Exploring side-chain swaps in a minibinder against C11orf68

The target is the human UPF0696 protein C11orf68.

Target sequence: EDGFTAEHLAAEAMAADMDPWLVFDARTTPATELDAWLAKYPPSQVTRYGDPGSPNSEPVGWIAVYGQGYSPNSGDVQGLQAAWEALQTSGRPITPGTLRQLAITHHVLSGKWLMHLAPGFKLDHAWAGIARAVVEGQLQVAKVSPRAKEGGRQVICVYTDDFTDRLGVLEADSAIRAAGIKCLLTYKPDVYTYLGIYRANRWHLCPTLYESRFQLGGSARGSRVLDRANNVELT

Starting binder sequence: TEDEVRKLFEKLIKLFERAMKRVEELLKKAEEAAKNGDTETAEKYLEEAKMLALKARLIIYILKELAEETGNEEFKRMAEEAKRIIEEAEKRLKEVEEKVKEARS

Here is the predicted structure of the unmutated complex.
Amino acid sequence: EDGFTAEHLAAEAMAADMDPWLVFDARTTPATELDAWLAKYPPSQVTRYGDPGSPNSEPVGWIAVYGQGYSPNSGDVQGLQAAWEALQTSGRPITPGTLRQLAITHHVLSGKWLMHLAPGFKLDHAWAGIARAVVEGQLQVAKVSPRAKEGGRQVICVYTDDFTDRLGVLEADSAIRAAGIKCLLTYKPDVYTYLGIYRANRWHLCPTLYESRFQLGGSARGSRVLDRANNVELT
Amino acid sequence: TEDEVRKLFEKLIKLFERAMKRVEELLKKAEEAAKNGDTETAEKYLEEAKMLALKARLIIYILKELAEETGNEEFKRMAEEAKRIIEEAEKRLKEVEEKVKEARS
């Protein structure tokens, strides 16, 4: 509808990355402090641009939890960007296989499971479960968006190290389900984010690699996972 | 509308300026940490600077697209100046990266 949707998304993403984050870092903070921190900062109560009527409220870009074993490595992101620029001017076709190979060549392999929930108890409960799973070591890092001014859905991102490691991605899905999460999950490799490739893009690429749907009593994982590229159930 | 494009362009310019200021602050912190022998801290600042510079370059591509769509010569000049600024920052980023590598060895 707005011809600049991707541009507005990029601007908001950059602003959120540069605004202050609220972080629980298990590498430097005892796990016994997590419950108090979660009670202080439930994501449905933390506003993106500060409380209404407060002229000095500080914006919050993200609320995040880093696990004990979290060791960030973005890979060769500068080399990735340079190769992407060269590819666009080369006349060669750009396909999902192209993006996968760029990511592998430059070691930009991280990705994330995403879930969208409305503000309220369900969101705060889901976040608390994810945060505990991170601190307990079942997951490595997660973040949740603060509440928007108009109260739309918020997003929880749960990161994995290597989108090409299917078993690792499925183990993360299982850990999310073990935390009691029953909503739809979608998985997106970070390479698309780092190159500014969103759902509406001129190459018709689909940044969503997997979908996970909760399934009561059906599979050992508690979910059905669909590979979007091949329309194949993995579970 | 043209007014919506102008507001978006101005917002993106402000974000770019903020990002470049932050990149410079991170590079100074990386250099300082490396001088003190704290190469782990220096590498963390350098990594953050690299990621922010990558995102700032994405903003420049958007600025150029908006300038072309509108035919606005002032927007075009501002996008080219932003490109010059990021290229200088990337040169400085490489210099700091070499300093951090030398301190590590």

Nothing here is measured in a lab: the structures are predicted, and each effect is judged from the computed interface.

The first mutant makes the swaps Met51→Tyr + Ile62→Leu in the starting binder, and predicted affinity falls. Both positions lie on the binder's second helix. Met51 rests against target Ser74, Val77 and Tyr194, whereas the tyrosine leaves that patch and only grazes target Asp17. Leu62 exchanges the isoleucine's contact with target Glu7 for contacts with target Met14 and Tyr198. Vacating the patch may be costly, but the effects of the two swaps cannot be separated. The starting binder remains the template, meaning the best design so far, on which each mutant is built.

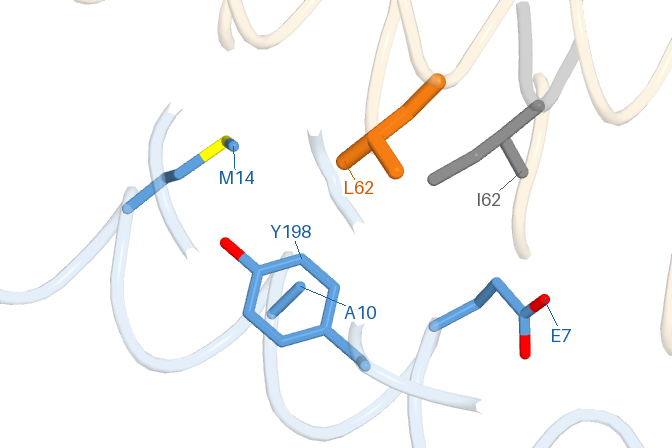
Binder Ile62→Leu, with the old side chain in gray, the new one in orange, and target Glu7, Ala10, Met14 and Tyr198 in blue. Each close-up shows one of several predicted models, with close polar atoms joined by dashes; the discussion ignores those that don't recur across predictions.

Met51→Tyr + Tyr61→Phe is predicted to weaken binding. Tyr51 again sits by target Asp17, away from the methionine's patch. Phe61 lies against target Gln81, Trp84 and Glu85, but without a hydroxyl it cannot keep the tyrosine's hydrogen bond to Glu85. Binder Leu54 also loses contact with target Gln81 and Tyr194. These losses plausibly outweigh the new salt bridges from binder Lys64 and Glu68 to target Glu85 and Arg202, respectively. Neither swap is kept.

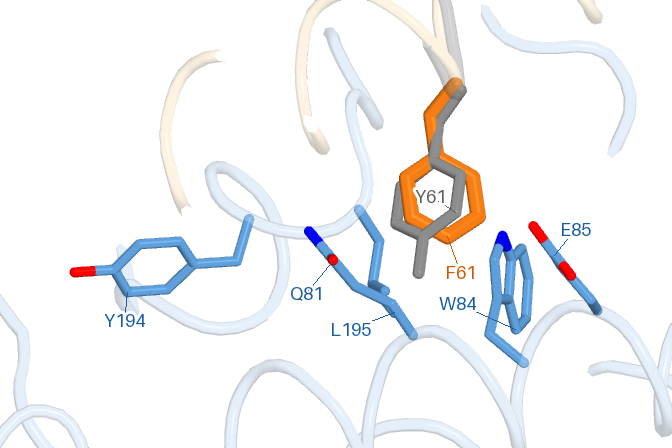
Binder Tyr61→Phe near target Gln81, Trp84 and Glu85, with the old binder laid onto the new pose.

With Leu8→Ile + Met51→Tyr + Leu54→Ile + Leu58→Ile, predicted affinity rises sharply. On the first helix, Ile8 keeps the leucine's contacts with target Phe4, Glu7 and His8. On the second, Tyr51 again gives up the methionine's patch and merely brushes target Asp17. Ile54 holds on to target Val77 and Tyr194, adds Gln78, and now meets Gln81 through a backbone hydrogen bond. Position 58 shifts from target Leu195 to Met14 and Tyr194, while binder Tyr61 gains packing and a hydrogen bond with target Gln81, the latter to its backbone.

Isoleucine branches closer to the backbone than leucine, and that shape may fit this largely hydrophobic surface better. The contacts point toward positions 54 and 58, although no swap is tested alone. Tyr51, present in both earlier mutants, is evidently compatible with a large gain. This mutant becomes the template, with all four swaps.

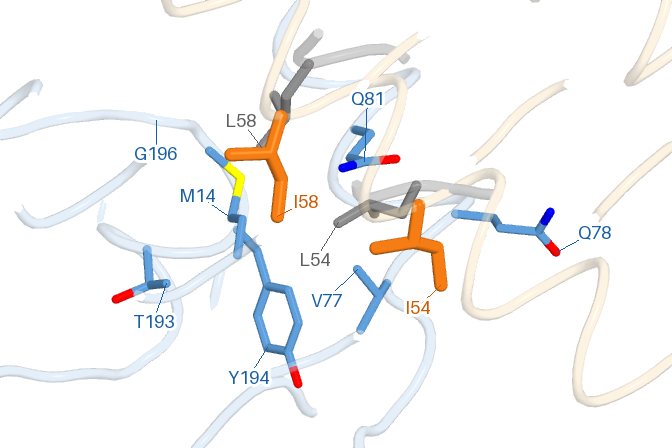
Binder Leu58→Ile + Leu54→Ile among target Met14, Val77, Gln78, Gln81 and Tyr194.

Ile8→Leu + Ile59→Val is predicted to be neutral. Leu8 touches the same target residues as Ile8, and the smaller valine on the second helix still reaches target Met14. Binder Leu15 also picks up Met14, and binder Ile62 regains target Glu7. Position 59 appears able to spare a methyl group in this setting, but the template does not change.

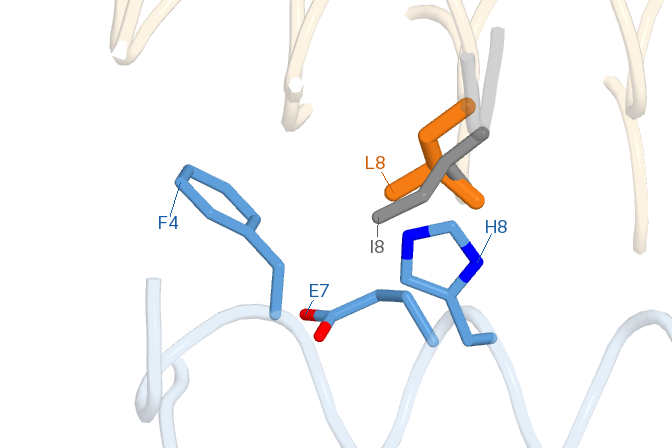
Binder Ile8→Leu beside target Phe4, Glu7 and His8.

Ile8→Leu on its own leaves predicted binding unchanged. Either isomer nestles against target Phe4, Glu7 and His8, so this site seems indifferent to where the side chain branches. Undoing a single swap is a useful test: it suggests that Ile8 is not needed for the large gain of the four-swap mutant. The template keeps Ile8.

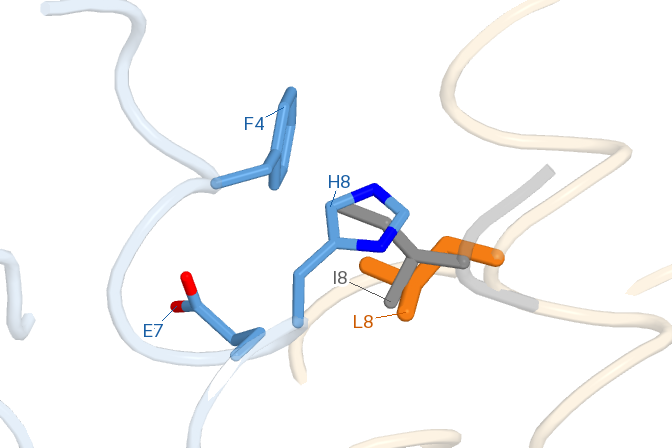
The lone binder swap Ile8→Leu, with target Phe4, Glu7 and His8.

Glu69→Gln, on the second helix, is predicted to be tolerated, with no clear gain. Binder Glu69 sits close to target Glu7, and both are negatively charged. Glutamine removes that pairing and lightly touches target Phe4 and Ala200. The repulsion may be too weak to matter much, as is common when flexible charged side chains are exposed to water. The swap is not carried forward.

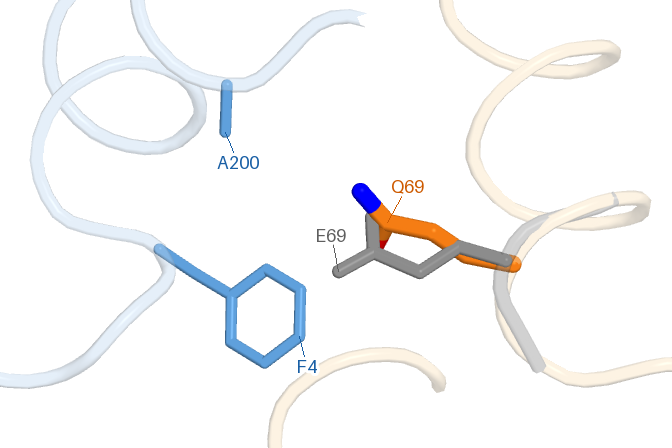
Binder Glu69→Gln near target Phe4 and Ala200.

For Ile8→Leu + Glu65→Gln, predicted affinity holds steady. Leu8 contacts target Glu7 and His8, though here it misses Phe4. On the second helix, Glu65 forms a salt bridge with target Arg202, while Gln65 instead hydrogen bonds to target Glu7 and the backbone of Ala200. An amide can donate hydrogen bonds where a carboxylate cannot, and the new bonds may roughly repay the lost bridge. The template stays as it is.

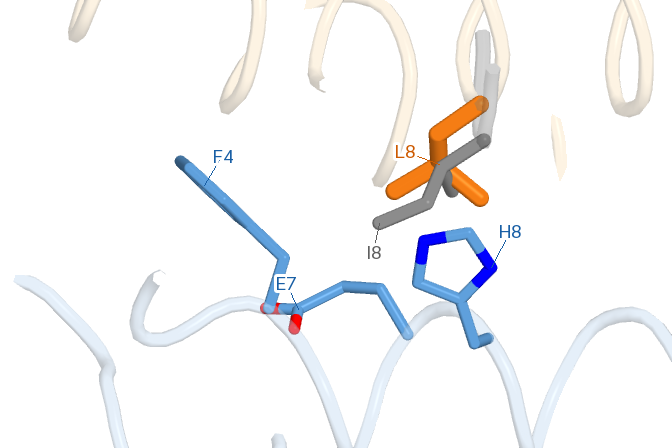
The Ile8→Leu swap of this binder pair, shown with target Phe4, Glu7 and His8.

Ile8→Leu + Tyr51→Trp + Leu66→Met + Glu69→Gln is predicted to strengthen binding slightly. Leu8 keeps the isoleucine's partners. Where Tyr51 only skims target Asp17, Trp51 covers target Ser74, Val77 and Tyr194, the patch that methionine occupies in the starting binder, although binder Ile54 loses touch with Tyr194. Met66 retains target Phe4 but lets go of Glu7. Gln69 removes the like-charge pairing, settles against target Phe4 and hydrogen bonds to the backbone of target Ala200.

Since the swaps at 8 and 69 are each neutral alone, the gain may come from Trp51, Met66 or the combination. Covering a partly hydrophobic patch with a broad indole ring is a reasonable explanation, but an untested one. All four swaps enter the template.

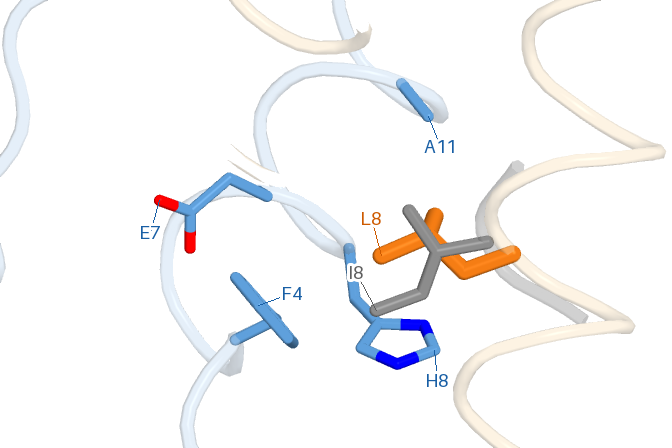
Binder Ile8→Leu surrounded by target Phe4, Glu7, His8 and Ala11.

Predicted binding is unchanged by Leu8→His. Leucine lies against target Phe4, Glu7 and His8. The binder's new histidine keeps the packing with target His8 and hydrogen bonds to both that residue and target Asp2. Elsewhere, binder Gln69 loses its hydrogen bond to target Ala200. Polar contacts seem to substitute for nonpolar ones at this site without advantage, and the template retains leucine.

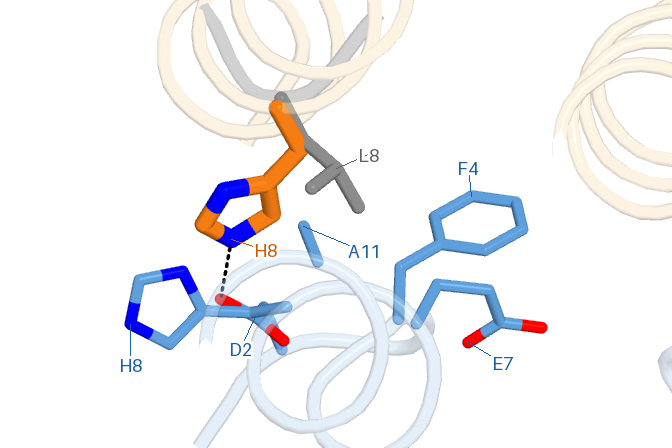
Binder Leu8→His with target Asp2, Phe4, Glu7, His8 and Ala11.

Ala19→Met, on the first helix, is predicted to be neutral. Alanine scarcely reaches target Met18, and the longer methionine makes firm contact with it. However, binder Leu15 loses target Ala11 and Met18, and binder Arg18 loses its hydrogen bond to the Met18 backbone. The new side chain may simply be competing for surface that its neighbours already use. It is not kept.

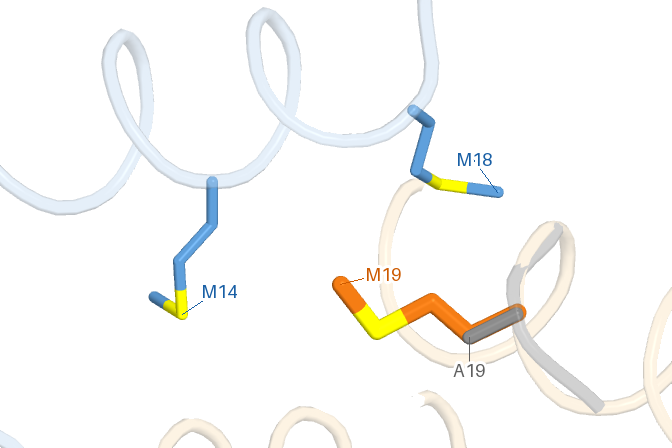
Binder Ala19→Met next to target Met14 and Met18.

Thr1→Ser + Glu4→Ala leaves predicted affinity about level. At the binder's N-terminus, either threonine or serine makes only glancing contact with target Glu1 and Asp2. On the first helix, Ala4 replaces a negative charge near target Asp2 with a small packing contact, while binder Lys55 loses target Met14. As at position 69, relieving a like-charge pairing brings no evident benefit, and the template is unaltered.

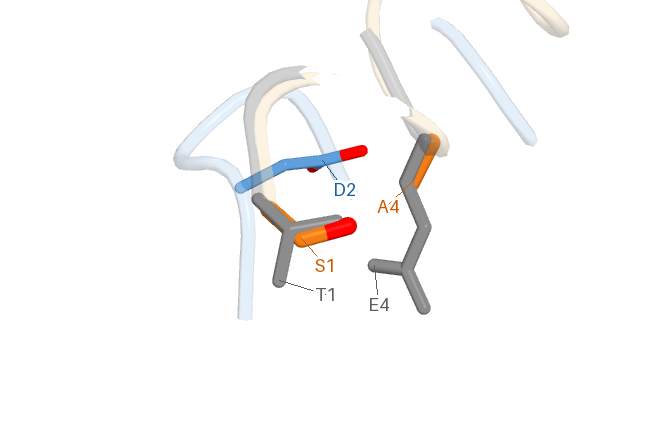
Binder Glu4→Ala + Thr1→Ser near target Asp2.

Ala19→Met + Lys64→Glu is predicted to be tolerated, without improvement. Met19 again engages target Met18 while binder Leu15 and Arg18 give up interactions with it. Lys64, on the second helix, has no lasting target contact, and Glu64 comes just within reach of target Arg202 without forming a salt bridge. An opposite charge in the vicinity is apparently not enough. Both swaps are set aside.

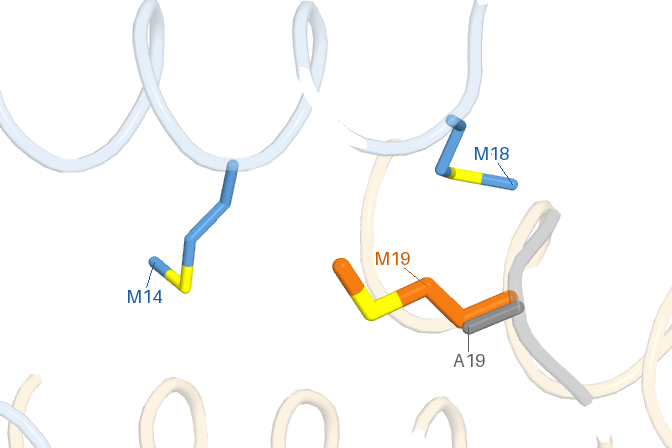
The Ala19→Met swap of this binder pair, shown with target Met14 and Met18.

With Thr1→Ser + Ala82→Leu, predicted binding is slightly improved. Ser1, like threonine, only grazes target Glu1 and Asp2, and position 82 on the third helix makes no stable target contact with either side chain. Binder Glu68 gains contact with target Arg202, and binder Leu12 loses target Ala11. These contacts do not explain the result. Leucine might alter packing among the binder's own helices, but that is conjecture, and neither swap is tested alone. Both join the template.

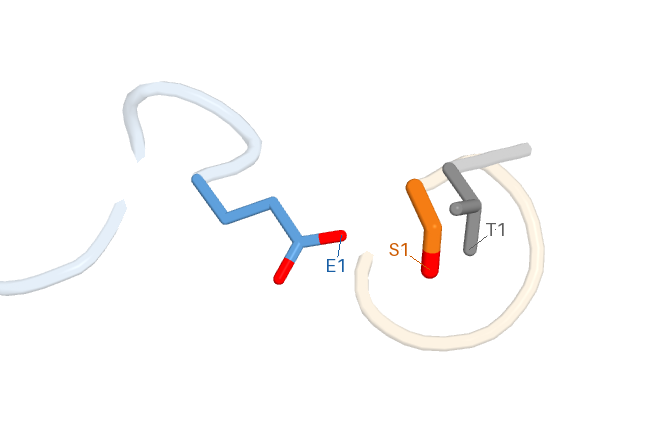
Binder Thr1→Ser beside target Glu1.

Leu52→Phe, on the second helix, has no appreciable effect on predicted affinity. Both side chains lean on target Met18. Binder Glu65 gains contact with target Asn201, while binder Trp51 loses target Val77. The aromatic ring seems to offer little that leucine does not already supply, so the template keeps Leu52.

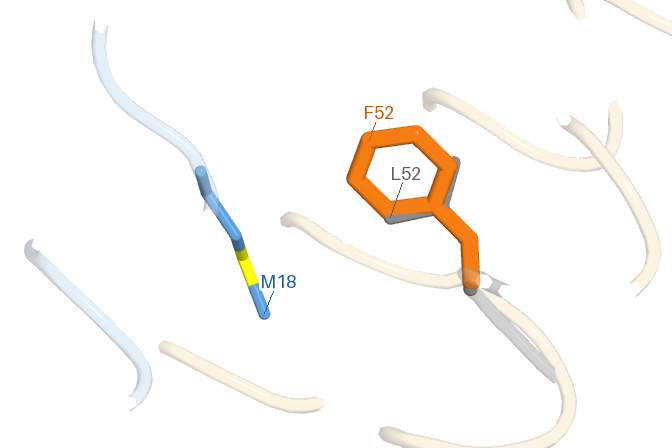
Binder Leu52→Phe against target Met18.

The best design overall is the template that includes Ser1 and Leu82. It differs from the start by Thr1→Ser + Met51→Trp + Leu54→Ile + Leu58→Ile + Leu66→Met + Glu69→Gln + Ala82→Leu, with position 8 back at its original leucine. Its predicted binding is greatly improved over the starting binder's, and its interface is modelled with confidence.

Final binder sequence: SEDEVRKLFEKLIKLFERAMKRVEELLKKAEEAAKNGDTETAEKYLEEAKWLAIKARIIIYILKEMAEQTGNEEFKRMAEELKRIIEEAEKRLKEVEEKVKEARS

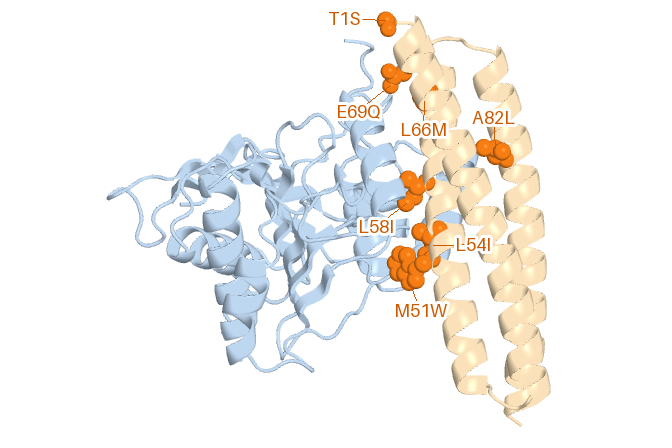
The whole final complex, with the target in pale blue, the binder in pale orange, and side chains that differ from the start as orange spheres.

Against this target, the predictions favor a binder whose second helix presents a hydrophobic centre. Binder Ile54 covers target Val77 and Gln78, and binder Ile58 covers target Met14 and Tyr194; these β-branched residues arrive together in the mutant with the largest gain. At binder position 51, tryptophan or methionine reaches target Ser74, Val77 and Tyr194, which tyrosine does not. Leucine or phenylalanine serves at 52, and isoleucine or valine at 59. The first helix adds Leu8 and Leu15 against the target's N-terminal stretch, with isoleucine or histidine also accepted at 8, and binder Val5, Met66 and Gln69 gather around target Phe4.

Around that centre, the favored design has matched polar partners. Binder Arg18, Lys55, Arg57 and Glu65 form salt bridges with target Asp19, Asp17, Glu85 and Arg202, respectively, and binder Tyr61 offers both a ring for packing and a hydroxyl for target Glu85. The combinations to avoid, at least in the starting binder, are Tyr51 with Leu62 and Tyr51 with Phe61, both predicted to be deleterious. The predictions give no clear reward for merely removing like charges at binder positions 4 and 69, or for crowding more bulk around target Met18.